The site on this target, a SUI1 domain-containing protein from unclassified Elusimicrobiota, poses a problem of mixed chemistry. A short helix and nearby loops set greasy methionine and leucine side chains among histidines, a threonine and charges of both signs. A binder has to cover the nonpolar surface without leaving the polar groups short of partners.

Target sequence: MVDTKDPDGGTHGTPRQPQPVRLAFQRGARGSGVTRLEGLVMHPTHKDLMLGKLKKQLGCGGALKNGTFEFQGDHRDKLGQIMHADGYRVKRIGG

Starting 94-residue minibinder: MIFQFFTYPFSSKRKARKHFKKVIRRFKKYGSEIEEENGGKSFFAIEKDQIDYWILIDDEIYAVPVYDVKEKDRKKVKKILEKLREKIKEIKSQ

All structures and outcomes here are computed from predicted interfaces, not measured. Each mutant is made from and compared with the template, meaning the best design so far. Mutations are always in the binder.

## Mutant 1: positions 27 and 52

Phe27→Gln/Asp52→Tyr is predicted to impair binding severely. In the template, helical Phe27 rests against target His43 and Thr45, while Asp52, on a strand, hydrogen-bonds to target His46. The mutant gives up an aromatic face and a small carboxylate together, and cannot be placed reliably on the target. Either change could be responsible.

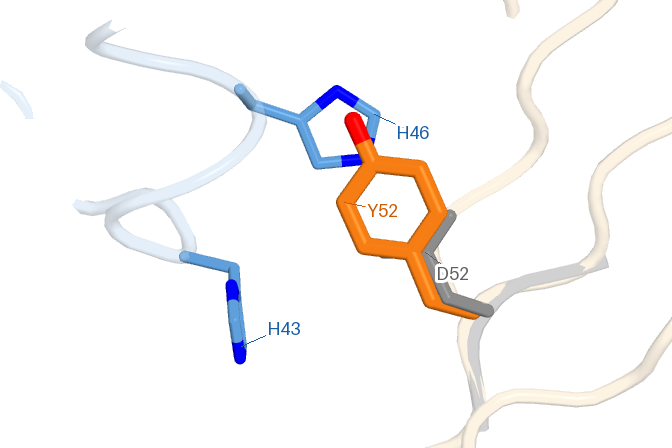
Asp52→Tyr laid onto the template's pose near target His43 and His46, with the old side chain gray, the new one orange and target residues blue. Here and below, any dashes link polar atoms that lie close in one sampled model; the description keeps to bonds found in a majority of the models.

## Mutant 2: positions 6 and 67

With Phe6→His/Tyr67→His, predicted binding is much weaker. Both original rings sit on binder strands, Phe6 against target His46 and Tyr67 against target Met42. Smaller, more polar imidazoles may cover this surface poorly, but no dependable pose emerges to show which mutation matters.

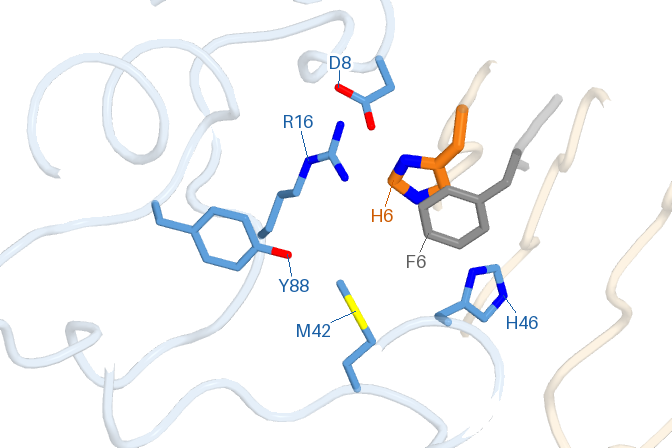
Phe6→His with target Arg16, Met42, His46 and Tyr88.

## Mutant 3: position 8

Predicted affinity falls sharply with Tyr8→Glu. Tyr8, on the first strand, only grazes target His46 and Leu49, yet the mutant has no credible docking. Such light contact does not explain the loss, although placing a charge beside leucine may be costly.

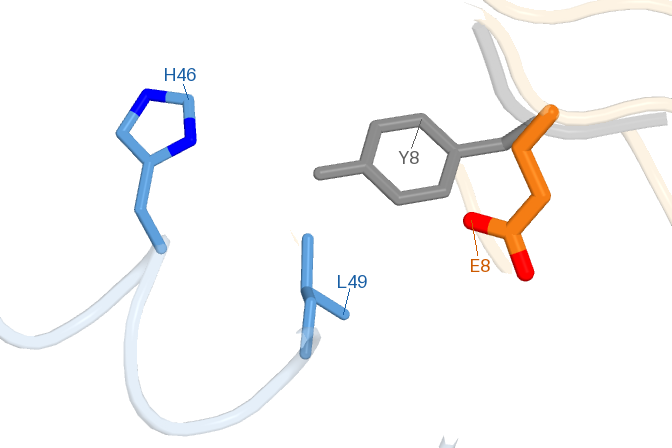
Tyr8→Glu laid onto the template's pose beside target His46 and Leu49.

## Mutant 4: positions 26 and 50

Arg26→Gln/Gln50→Ile comes out far behind in the prediction. Helical Arg26 forms a salt bridge with target Asp48, and Gln50, on a strand, leans on target His43. The mutant's placement is uncertain. Neutral glutamine cannot supply the charge pairing, a plausible cause, though Ile50 may contribute.

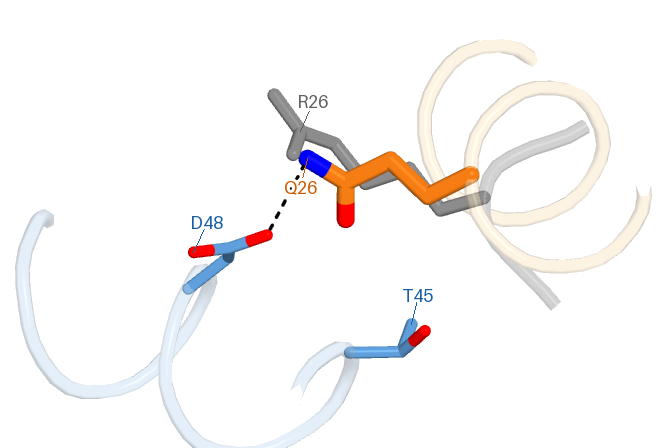
Arg26→Gln with target Thr45 and Asp48.

## Mutant 5: position 52

Asp52→Pro is a far poorer predicted binder. Proline cannot repeat the aspartate's hydrogen bond to target His46, and it lacks the backbone NH used in strand pairing. With no trustworthy pose, damage to the binder's sheet is as plausible as the lost contact.

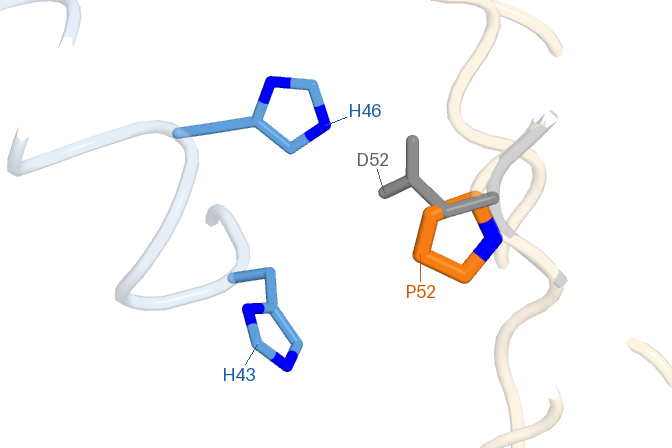
Asp52→Pro laid onto the template's pose near target His43 and His46.

## Mutant 6: positions 19 and 67

His19→Gln/Tyr67→Lys is predicted to improve binding and becomes the template. Helical Gln19 settles against target Leu49, which histidine only brushed. Lys67 gives up the tyrosine's contact with target Met42 and finds no steady partner.

Elsewhere, binder Phe6 reaches target Met42, Val23 meets target Thr45, and the Thr7 backbone hydrogen-bonds to target Lys53. Binder Tyr30 loses its hydrogen bond to target Asp48, while Glu47 and Gln50 let go of target His43. The exchange appears favorable overall, but neither mutation can be credited alone.

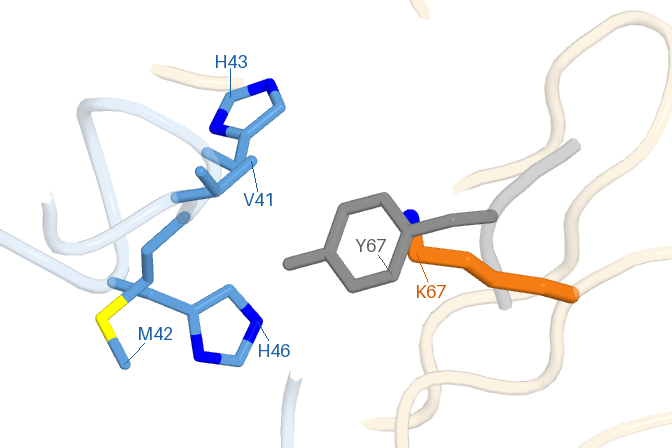
Tyr67→Lys with target Val41, Met42, His43 and His46.

## Mutant 7: position 6

Phe6→Ile weakens predicted binding. The template's ring lies among target Arg16, Met42, His46 and Met50, whereas isoleucine only skims the last three. Binder Gln4 gains packing against target Arg16, but Ile61 leaves target Leu49. Hydrophobicity alone seems insufficient here without the reach and flat face of a ring.

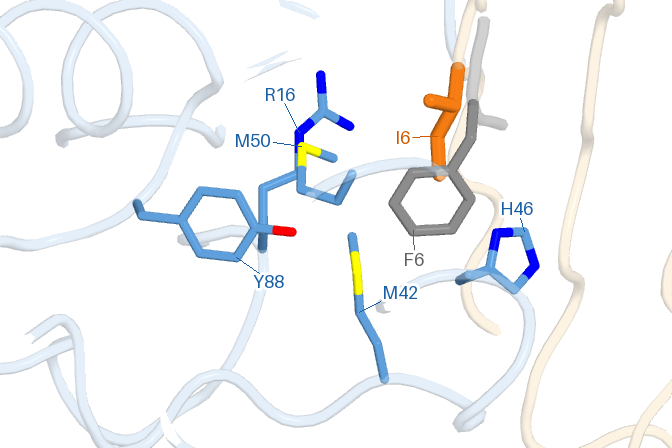
Phe6→Ile among target Arg16, Met42, His46, Met50 and Tyr88.

## Mutant 8: position 8

Predicted affinity drops with Tyr8→Leu. In this template, Tyr8 hydrogen-bonds to target His46 and lies against target Leu49 and Lys53. Leucine keeps only a faint touch on Leu49, and the binder shifts. Its Glu47 regains target His43, but the contacts that Phe6, Thr7 and Val23 gained in mutant 6 disappear. The tyrosine may help set the whole pose.

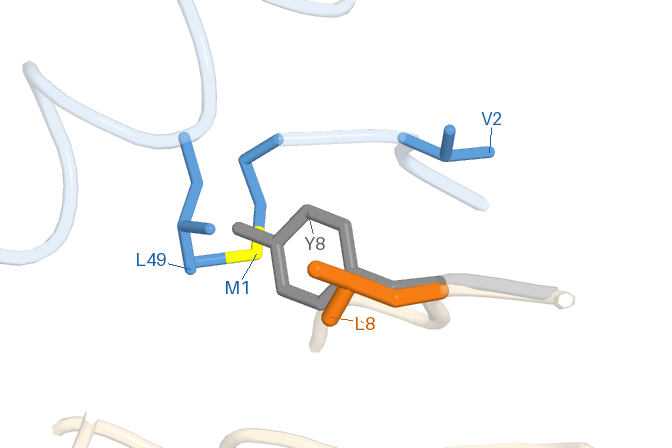
Tyr8→Leu, with the old binder laid onto the new pose, near target Met1, Val2 and Leu49.

## Mutant 9: position 6

Phe6→Tyr leaves predicted binding about the same, and the template keeps phenylalanine. Tyrosine still meets target Arg16, Met42 and His46, though no longer Met50. This fits a preference for a six-membered aromatic ring, with no evident benefit from the hydroxyl.

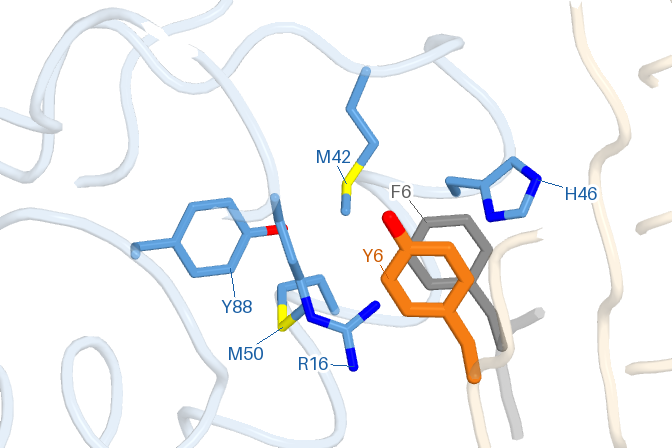
Phe6→Tyr among target Arg16, Met42, His46, Met50 and Tyr88.

## Mutant 10: position 10

Phe10→Asp comes out ahead in the prediction and is carried forward. Old and new side chains alike make only glancing contact with target Lys56 from a binder loop, and binder Asp52 loses its packing against target His46. The contacts do not explain the gain. Replacing a peripheral greasy ring with a negative charge near lysine may help, but no salt bridge appears.

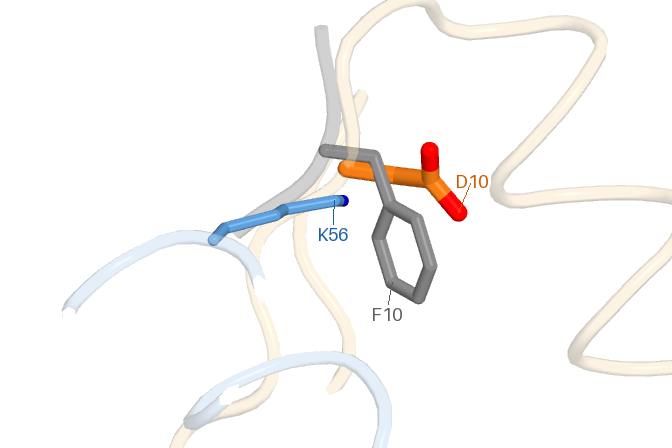
Phe10→Asp near target Lys56.

## Mutant 11: positions 6 and 52

Phe6→Ile/Asp52→Gln greatly weakens predicted binding. It removes both the ring beside target Met42 and Met50 and the carboxylate bonded to target His46, leaving no reliable pose. Ile6 alone cost less in mutant 7, so Gln52 probably adds to the damage, although the templates differ.

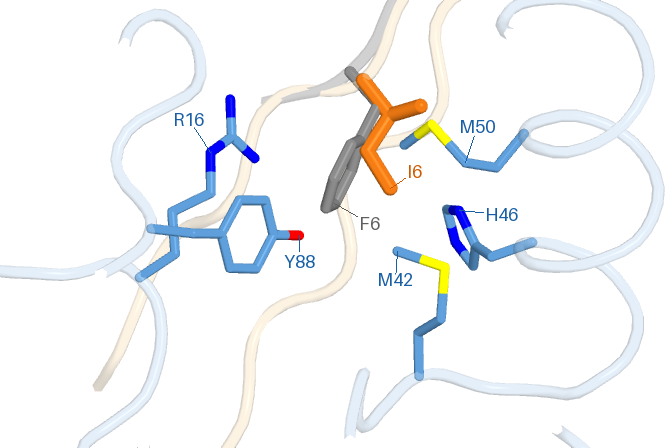
Phe6→Ile laid onto the template's pose among target Arg16, Met42, His46 and Met50.

## Mutant 12: position 8

For Tyr8→Ile, predicted affinity falls steeply. Isoleucine cannot hydrogen-bond to target His46 and scarcely reaches target Leu49. The pose moves, breaking the backbone bonds from binder Phe5 and Thr7 to target Arg16 and Lys53, and separating binder Phe6 from target Met42. Renewed contacts from binder Glu47 and Asp52 to the target histidines evidently do not compensate. Like glutamate and leucine, isoleucine lacks tyrosine's long, hydroxyl-tipped ring.

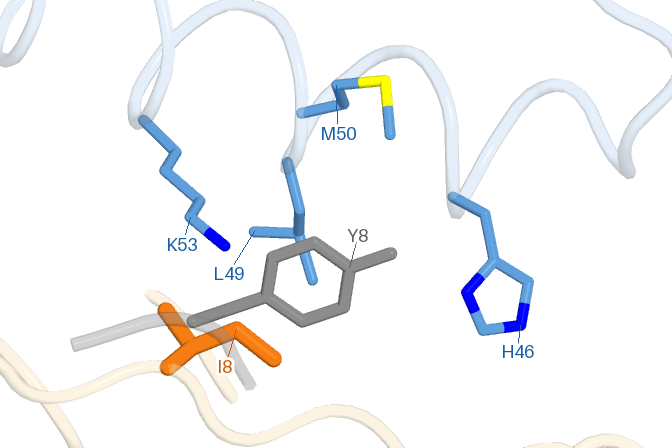
Tyr8→Ile with target His46, Leu49, Met50 and Lys53.

## Mutant 13: position 19

Gln19→Tyr makes a much poorer predicted binder. Both side chains contact target Leu49, but the pose shifts with tyrosine. Binder Thr7 and Tyr8 lose their hydrogen bonds to target Lys53 and His46, and Val23 leaves target Thr45. Binder Tyr30 instead engages target Thr45 and Asp48, and Glu47 bonds to target His43. This partly reverses mutant 6, suggesting that a ring at 19 favors the earlier arrangement.

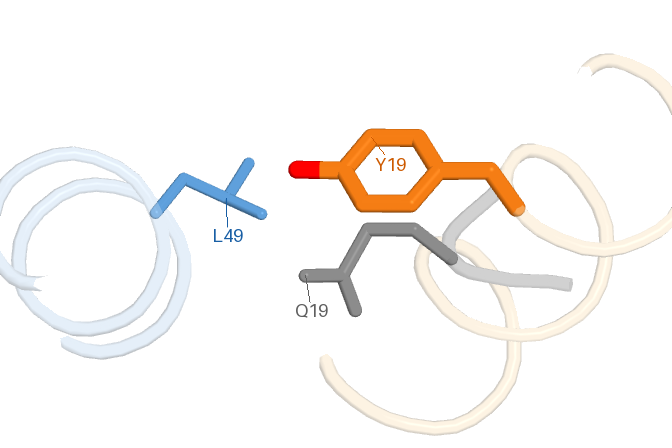
Gln19→Tyr beside target Leu49.

## Mutant 14: positions 10 and 26

Asp10→Glu/Arg26→Tyr is predicted to impair binding. Glu10 stays marginal, brushing target Leu49 and Lys56. Tyr26 lies against target His43 and Thr45 but forfeits the salt bridge to target Asp48. Binder Tyr8 and Trp54 gain some packing, while its helix residues Val23, Phe27 and Tyr30 each lose some. Position 26 looks the likelier cause, though it is not isolated.

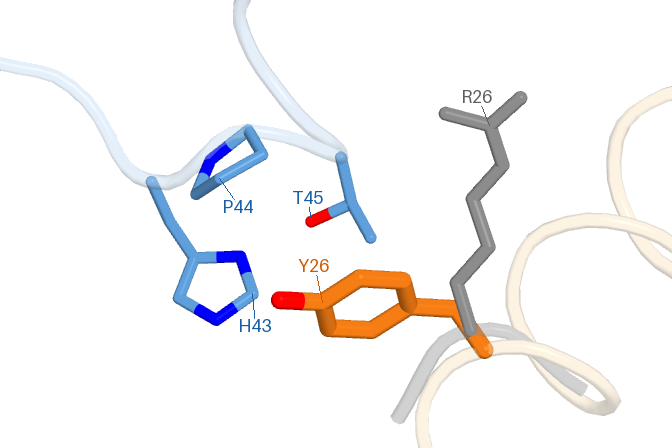
Arg26→Tyr, with the old binder laid onto the new pose, near target His43, Pro44 and Thr45.

## Mutant 15: positions 19 and 26

Gln19→Met/Arg26→Asp falls behind in the prediction. Methionine preserves the contact with target Leu49. Asp26 still touches target Thr45, but now puts a negative charge near target Asp48. Binder Lys22, a helical turn away, takes up the salt bridge and may soften the repulsion. The charge reversal is the clearer suspect, but Met19 may share the cost.

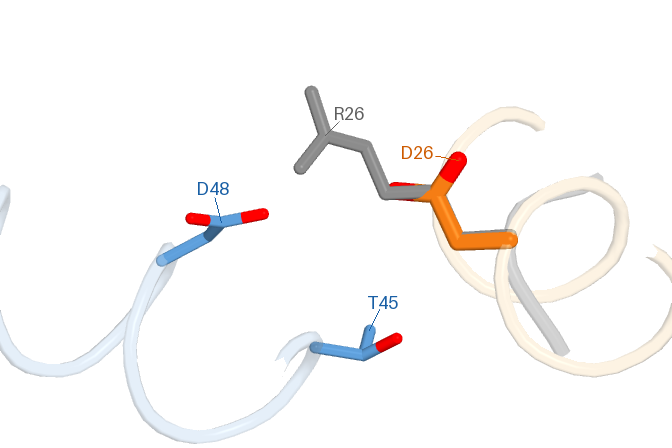
Arg26→Asp with target Thr45 and Asp48.

## Mutant 16: positions 4 and 5

Predicted binding is stronger with Gln4→Asn/Phe5→Leu, which becomes the template. In the binder's N-terminal loop, Gln4 bonded only to the backbone of target Arg16, whereas the shorter Asn4 also bonds to its side chain and nestles against it. Leu5 keeps the backbone bond that Phe5 made to the same arginine.

Binder Tyr8 gains packing against target His46 and Lys53, while Asp52 loses its hydrogen bond to His46, so that bond appears dispensable here. The closer hold on Arg16 may explain the gain, but the two mutations are not separated.

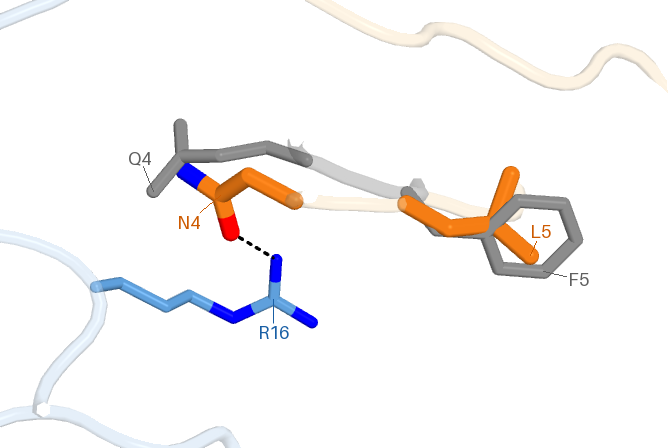
Gln4→Asn/Phe5→Leu beside target Arg16.

## Mutant 17: positions 19 and 27

Gln19→Phe/Phe27→His lowers predicted affinity drastically. It puts a ring where glutamine met target Leu49, and a more polar ring where phenylalanine covered target His43 and Thr45. No convincing pose results. Phe19 may act as Tyr19 did, so the cost of His27 is unknown.

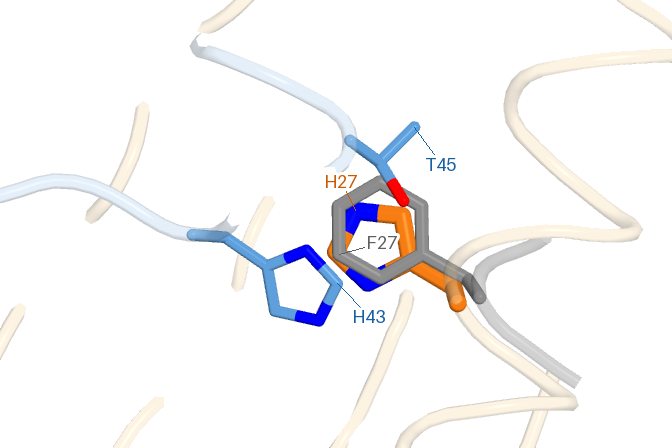
Phe27→His laid onto the template's pose near target His43 and Thr45.

## Mutant 18: position 26

Arg26→Lys is a better predicted binder and is kept. Lysine retains both the contact with target Thr45 and the salt bridge to target Asp48. The result fits a preference for positive charge here, but the unchanged contacts do not explain lysine's edge over arginine.

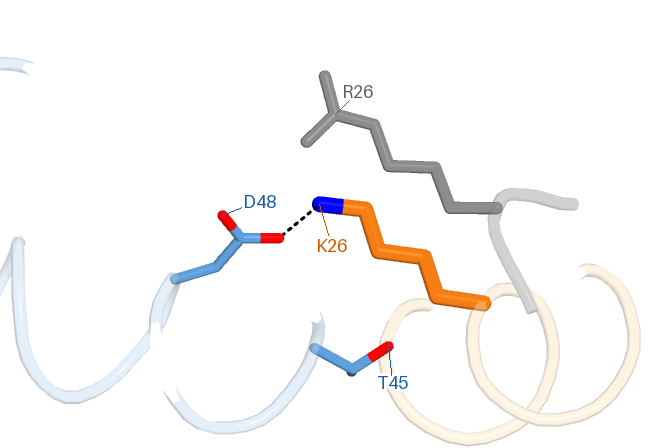
Arg26→Lys with target Thr45 and Asp48.

## The resulting design

Mutant 18 is the best design overall, with a confidently modelled interface and far stronger predicted binding than the start. It carries Gln4→Asn/Phe5→Leu/Phe10→Asp/His19→Gln/Arg26→Lys/Tyr67→Lys.

Final sequence: MIFNLFTYPDSSKRKARKQFKKVIRKFKKYGSEIEEENGGKSFFAIEKDQIDYWILIDDEIYAVPVKDVKEKDRKKVKKILEKLREKIKEIKSQ

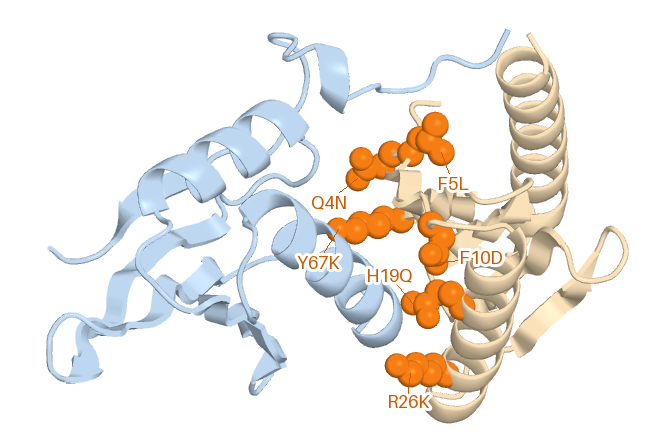
The whole final complex, with the target pale blue, the binder pale orange and side chains that differ from the start as orange spheres.

## What this target wants

The predictions favor two aromatics on the binder's first strand. Position 6 suits phenylalanine or tyrosine against target Arg16, Met42 and His46. Position 8 suits tyrosine, which hydrogen-bonds to target His46 and covers Leu49, Met50 and Lys53. Around them, binder Asn4 and the backbone at 5 hold target Arg16, and the backbone at 7 holds target Lys53.

On the binder's helix, they favor a positive charge at 26, preferably lysine, facing target Asp48, and glutamine over tyrosine at 19. Aspartate is preferred to phenylalanine at peripheral position 10. Binder Val23, Phe27, Tyr30, Trp54 and Ile61 supply nonpolar cover from target His43 to Leu49, though none is tested alone.

The predictions argue against aliphatic replacements at 6 or 8, glutamate at 8, large rings at 19 and proline at 52. Every mutant that replaces Phe27 or Asp52, or removes the positive charge at 26, also falls behind, although most of that evidence comes from paired mutations.